Shaping a nanobody against RecX

The starting design is a 117-residue nanobody that sits against a mostly helical patch of the regulatory protein RecX from Thermithiobacillus. Every complex here is a model, and every binding outcome is predicted rather than measured.

Target: MDEMDSPMDSSGGGGQSPPMTPAEARQRALGWLARREHSEQELRRKLARLDCPAPVIDAVAAELVAEGLLSDERFAEMLSRTRFGRGFGPARVRAELRQKGVDEDTIAAYAKLGQAQMLRQAREALKKRFGSLPARDLKGRAQRARFLAYKGFPADVIFRVLDADDGEGCD

Starting design: QVQLQESGGGLVQPGGSLRLSCAASGSIPDIVMIGWYRQAPGKQREPVAISFGPGYIFYAEPVKGRFTISRDNAQNKVYLQMNSLKPEDTAVYYCWLDEFFSEGDSWGQGTQVTVSS

Computed backbone of the complex, before any changes:
């Protein structure tokens, strides 16, 4: 425990980099969590980049989880809602959640959309990127299909959206 | 990283048939866009047939009814059956694969198809 005075007196300090303490790690983590949700893995990686010792990371992460301040479920809900709102599909959201260390059960619970919502969002994404012009040849359809695939929509949604835009002309 | 190698090209008379084969060096993912492009002399490379999965296939208008793409996942192969070939089908044909969320697409080295009258 340190008595809080004006910092630096004698040998103290500003010239050393002692290992990060649990209190310092917690204070940094709370600052990040105040701005947005984090996954547990993301928070651990941020502390590790600050050279926080692994036992301190373990203790702080466990403490914040026990207090409900760090939650993979809330992170997954936030990321899914944010990405779906930006026109991404579920396959992209699942990939991002995996990269952030969220387990498969939590991913399955949050990274999903109903079929009708997927169709609406895929059509909105196409309109935003390509405007209202339909794709009349394979090159244009391939470009649009590739875009929707990168946004994370499944093949049946992509095909239905692009086939509907083509109308009934060729079948 | 998937590596692709085409075979089955050659010289054929108009009205003839060829079957192109594309062998993949790794497993072809279930969720992938895969297909065939071609590049005629002096022209840009263009898609010929693209599959997003079983039953989700687009063909270029000039080849509809004449060309059929198929996949054999057990053998890691993709095929393009080309029937009723015309001189305008003369091109280098490329196998192509896009692994969604991966870096880049994969291309074969190409196989020449020449339809000579």
């Amino acid at each position: 425990m340190d008595e809080m005075d004006s910092p630096m007196d004698s040998s103290g300090g500003g010239g050393q980099s002692p290992p990060m303490t649990p209190a310092e790690a917690r204070q940094r983590a709370l600052g990040w969590l105040a701005r947005r949700e984090h996954s547990e893995q993301e928070l651990r990686r941020k502390l590790a980049r600050l050279d926080c010792p692994a036992p301190v990371i373990d203790a702080v992460a466990a403490e914040l989880v026990a207090e409900g301040l760090l939650s993979d479920e809330r992170f997954a809900e936030m990321l899914s809602r944010t990405r779906f709102g930006r026109g991404f599909g579920p396959a992209r959201v699942r990939a991002e959640l995996r990269q952030k260390g969220v387990d498969e059960d939590t991913i399955a619970a949050y990274a999903k959309l109903g079929q009708a919502q997927m169709l609406r969002q895929a059509r909105e994404a196409l309109k935003k990127r390509f405007g209202s012009l339909p794709a009349r040849d394979l090159k244009g359809r391939a470009q649009r299909a590739r875009f929707l695939a990168y946004k994370g929509f499944p093949a049946d949604v992509i095909f239905r959206v692009l086939d509907a835009d083509d109308g009934e002309g060729c079948d | 990283q998937v590596q692709l190698q085409e075979s089955g090209g050659g010289l054929v008379q108009p009205g003839g048939s060829l079957r192109l084969s594309c062998a993949a060096s790794g497993s072809i993912p279930d969720i992938v866009m895969i297909g065939w492009y071609r590049q005629a002399p002096g022209k840009q490379r263009e898609p010929v047939a693209i599959s997003f999965g079983p039953g989700y296939i687009f063909y270029a208008e000039p080849v509809k009814g004449r060309f059929t793409i198929s996949r054999d996942n057990a053998q890691n192969k993709v095929y393009l059956q080309m029937n009723s070939l015309k001189p305008e089908d003369t091109a280098v044909y490329y196998c192509w694969l896009d692994e969604f969320f991966s870096e880049g697409d994969s291309w074969g080295q190409g196989t020449q198809v020449t339809v000579s009258s």

Numbering runs sequentially along each chain, with no antibody scheme. In the binder's CDR2, F52 rests on target A145, Y56 on target D156 and F159, and F58 on target L138, R141, F159 and L162. In CDR3, D98 and D105 form salt bridges with target R146, while F101 reaches target A91, R92 and G152. CDR1's M33 lies against target A145 and R146. All swaps are in the binder.

1. What happens with F52Y, Y56R, F100Y and D105E together? The variant is predicted to bind worse. Hydroxyls are added to rings that rested on target A145 and A149, and may be awkward beside these nonpolar residues. With no reliable pose, that remains a guess.

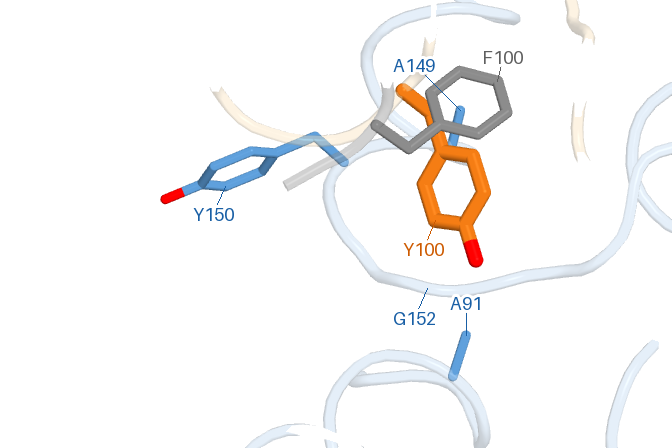
F100Y near target A91, A149, Y150 and G152, with the old side chain gray, the new one orange and target residues blue. Here and below, any dashes link polar atoms that lie close in one sampled model; the text goes by what most predictions agree on, which may be fewer bonds.

2. How does F52Y fare alongside D105Y? Predicted binding is worse, and the binder's placement is uncertain. Tyrosine cannot supply the charge that paired binder D105 with target R146, though either swap could be responsible.

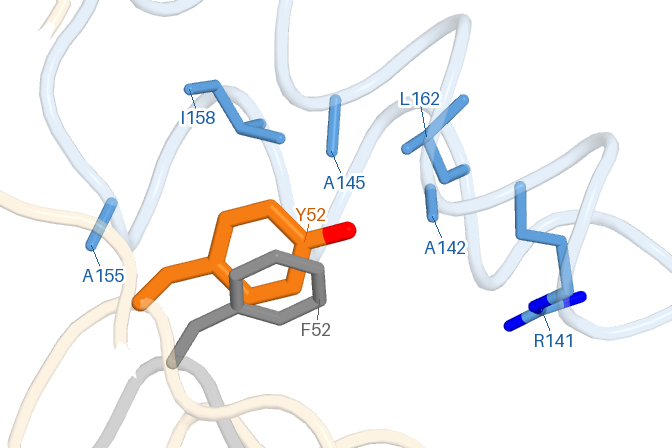
F52Y amid target R141, A142, A145, A155, I158 and L162.

3. What about F52R, F58E, Y59D and W96I? This set is also predicted to bind worse. Four aromatic rings go, two of which barely met the target. Losing the packing of binder F52 and F58 may matter more, but there is no dependable pose to check.

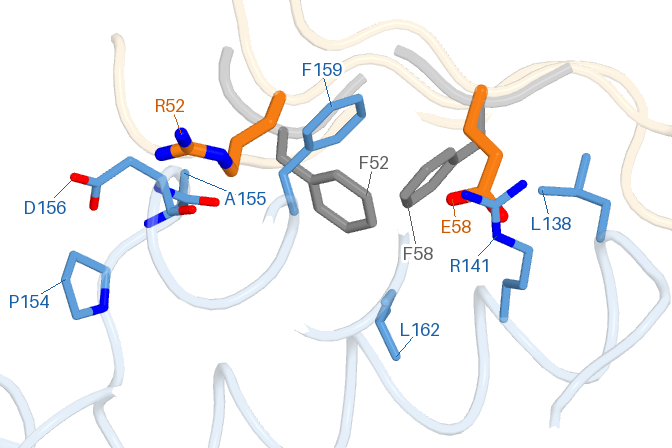
F52R and F58E laid onto the earlier design's pose, near target L138, R141, A155 and F159.

4. Does CDR2 take to Y56N and F58D? No, it is predicted to bind worse, so the start remains the working design. The model finds no convincing fit, perhaps because short polar side chains cannot cover target F159 as both rings did.

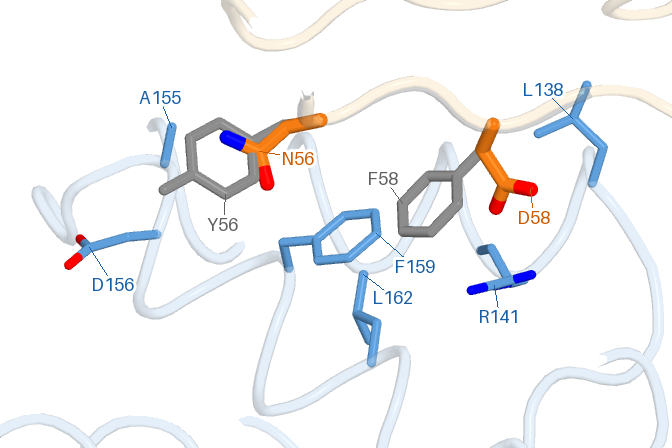
Y56N and F58D laid onto the earlier design's pose, near target L138, R141, D156 and F159.

5. What do D98S and F101L do in CDR3? The pair is predicted to bind better and enters the working design. Binder S98 still touches target R146 without the salt bridge, and L101 keeps only target R92 of the ring's partners. Elsewhere, binder V32 gains target A149 and F52 gains target A155 and I158, suggesting that smaller side chains let the nanobody settle differently.

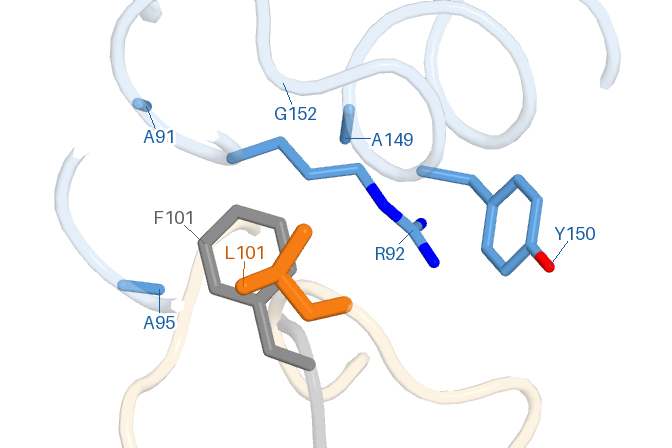
F101L with target A91, R92, A95, A149, Y150 and G152.

6. Is there room for F52W with S102D? Predicted binding is far worse. Binder F52 was nestled against target A145, A155 and I158, while S102 only brushed target Y150. Tryptophan may be too bulky, although no trustworthy pose emerges to separate the two effects.

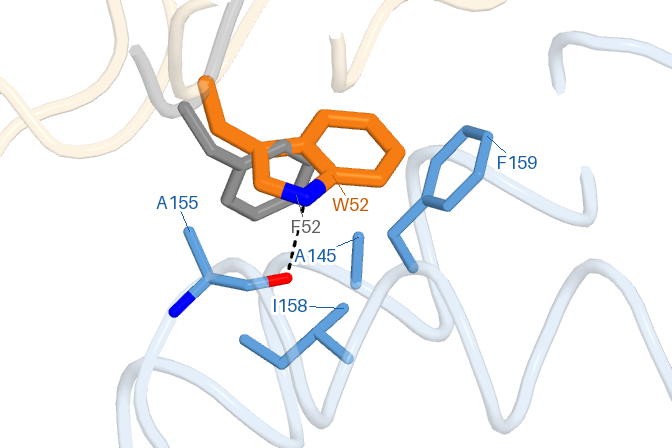
F52W beside target A145, A155, I158 and F159.

7. What follows from pairing Y56R with F58E? This variant is predicted to bind better and becomes the working design. Binder R56 keeps the tyrosine's contact with target F159 and forms a salt bridge with target D163. Binder E58 trades broad hydrophobic packing for a salt bridge with target R141, possibly also easing that arginine's repulsion of R56. Both swaps appeared in losing sets, so a set's outcome need not apply to each member.

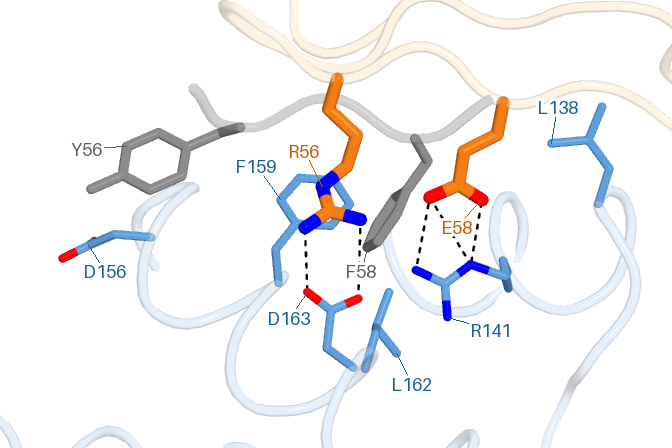
Y56R and F58E among target L138, R141, D156, F159, L162 and D163.

8. How do V32F, P54G, F100P and E103L turn out? Together they are predicted to bind better, and all are kept. Binder F32 loses the valine's contact with target A149, position 54 still has no lasting partner, and P100 only grazes target A149, where the ring had packed. Binder L103 leans on target Y150 without the glutamate's hydrogen bonds. These contacts do not explain the gain; altered loop shape is one possibility.

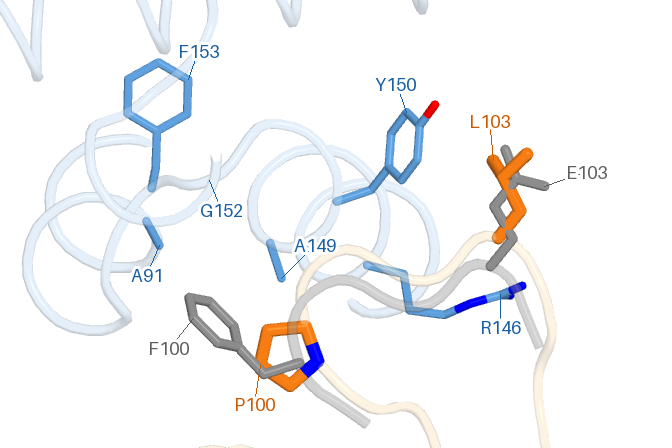
F100P and E103L with target A91, R146, A149, Y150 and G152.

9. Do P29A and D105Q make a difference? Predicted binding is about the same, and neither is kept. Binder position 29 makes no steady contact either way, while Q105 replaces the salt bridge to target R146 with packing. That bridge may be dispensable, though contacts also shift elsewhere.

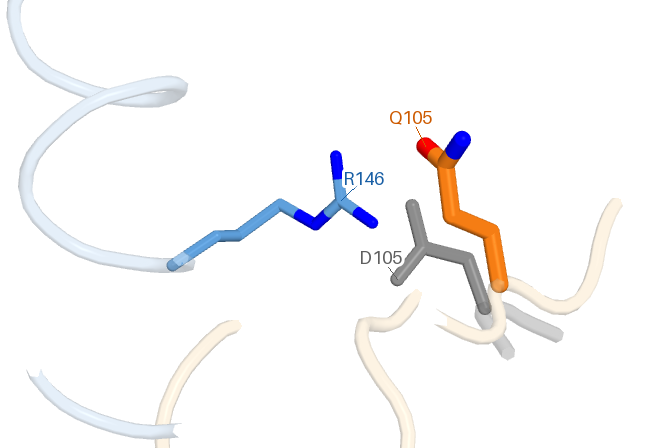
D105Q beside target R146.

10. Where do R56M, E58Q, Y59I and L103R lead? The result is predicted to bind worse. Binder M56 still covers target F159, Q58 hydrogen-bonds to target R141, I59 stays marginal, and R103 adds a hydrogen bond to target Y150. Both CDR2 salt bridges disappear, however, which plausibly outweighs the new bonds.

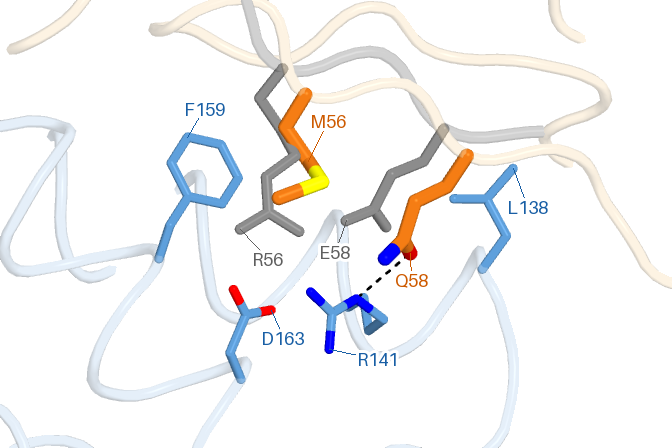
R56M and E58Q with target L138, R141, F159 and D163.

11. What if CDR3 receives P100F, L101F, S102M and L103F? Binding is predicted to be worse. Binder F100 regains target A149, while positions 102 and 103 meet target Y150 much as before. Binder F101 adds target G152 but loses the leucine's backbone hydrogen bond with target A149, so the extra bulk may unseat the loop.

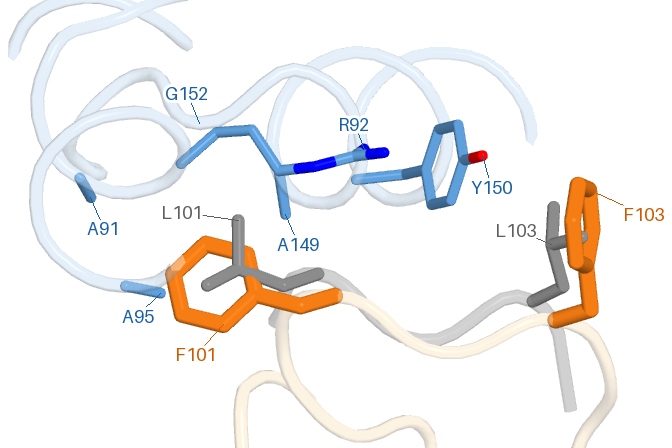
L101F and L103F near target A91, R92, A149, Y150 and G152.

12. How does the interface respond to I50V, F52Y, R56L and D105P? This combination is predicted to bind worse. Binder V50 keeps target L138, but Y52 loses target L138 and A142. Binder L56 and P105 retain contact while giving up salt bridges to target D163 and R146, respectively. Several of these losses could contribute.

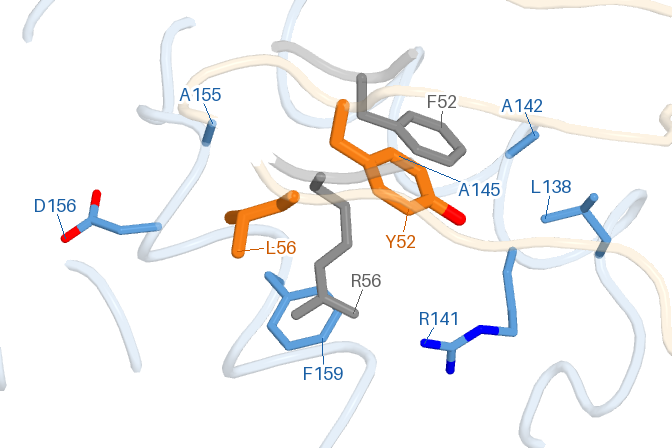
F52Y and R56L near target L138, R141, A142, A145 and F159.

13. And I50G, R56M, E58G and S102G? These are predicted to bind far worse, with no clear pose. Glycine removes the side chains that met target L138 and R141, and methionine cannot form a salt bridge with target D163. Added flexibility may compound the loss.

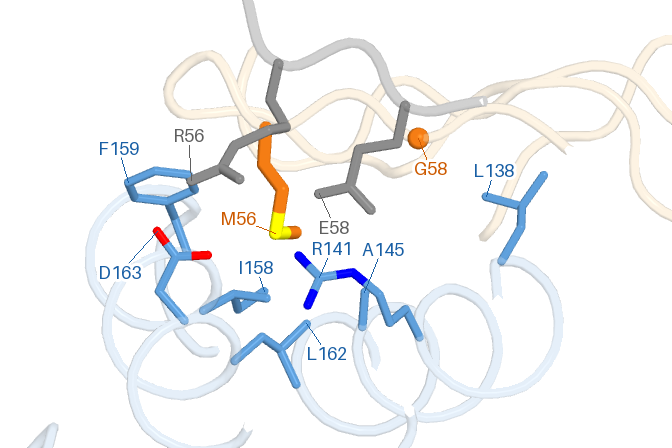
R56M and E58G with target L138, R141, F159 and D163.

14. What comes of I50M and L101T? The pair is predicted to bind worse, leaving the working design as it was after trial 8. Binder M50 still meets target L138. Binder T101 merely skims target Y150, losing the packing on target A91 and R92 and the backbone bond to target A149, which makes it the likelier cause.

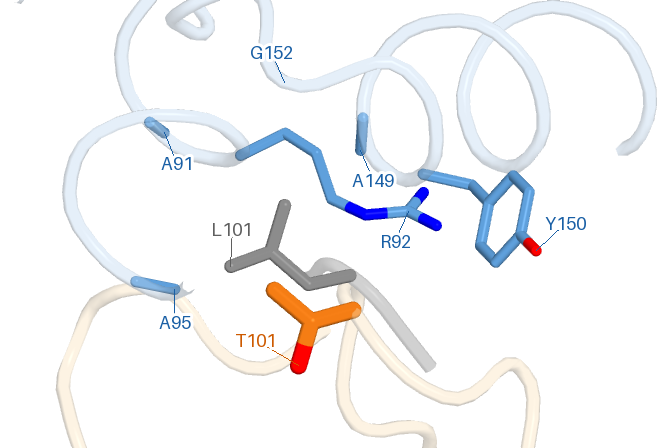
L101T near target A91, R92, A149 and Y150.

15. What is the effect of M33G, I34V, G104D and D105Q? The variant is predicted to bind better and becomes the working design. Binder G33 gives up target A145 and R146, but F32 now covers both, plus target A149, perhaps using the vacated space. Binder position 34 stays out of contact, D104 just reaches target R146, and Q105 rests on that arginine without a salt bridge. No single swap can take the credit.

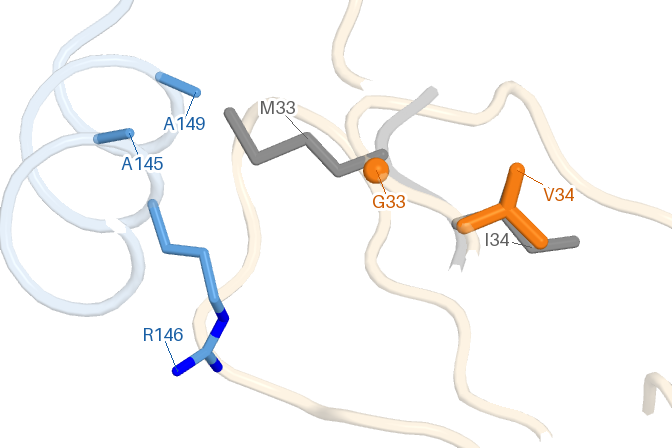
M33G and I34V with target A145, R146 and A149.

16. What changes with F52Y and Q105E? Predicted binding is essentially unchanged, and the working design stands. Binder Y52 keeps target A145 and F159 but loses target A142, while E105 adds a salt bridge to target R146. The effects may cancel, or both may be small.

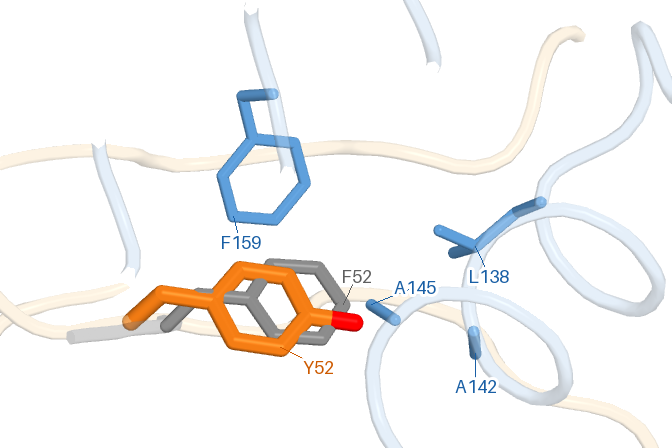
F52Y beside target L138, A142, A145 and F159.

The best design comes from trial 15 and is predicted to bind far better than the start, with a confidently modeled interface. It carries V32F, M33G, I34V, P54G, Y56R, F58E, D98S, F100P, F101L, E103L, G104D and D105Q.

Final design: QVQLQESGGGLVQPGGSLRLSCAASGSIPDIFGVGWYRQAPGKQREPVAISFGGGRIEYAEPVKGRFTISRDNAQNKVYLQMNSLKPEDTAVYYCWLSEPLSLDQSWGQGTQVTVSS

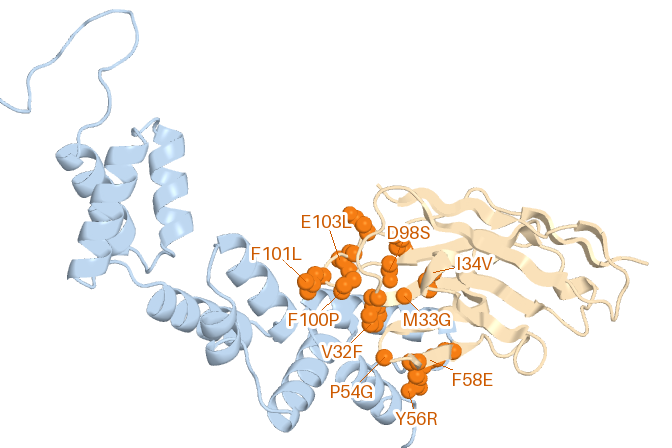
The whole final complex, with the target pale blue, the binder pale orange and side chains that differ from the start as orange spheres.

So what does RecX want from a binder? No swap is tested alone, so these preferences are inferred. The predictions favor hydrophobic cover for the target's helices: binder F32 on target A145, A149 and I158, binder F52 on target A142, A145 and F159, and binder P47 and I50 on target L138. Beside that patch they favor complementary charges, with binder R56 facing target D163 and binder E58 facing target R141.

In CDR3, they favor leucines at 101 and 103, which lie against target A91, R92 and Y150 while their backbones hydrogen-bond to target A149 and R146. Target R146 appears well served by packing from binder W96, S98 and Q105, without a salt bridge. The predictions disfavor sets that put tryptophan or arginine at binder position 52, remove the charges at 56 and 58, cut 50 and 58 down to glycine, place threonine at 101 or crowd CDR3 with aromatic rings.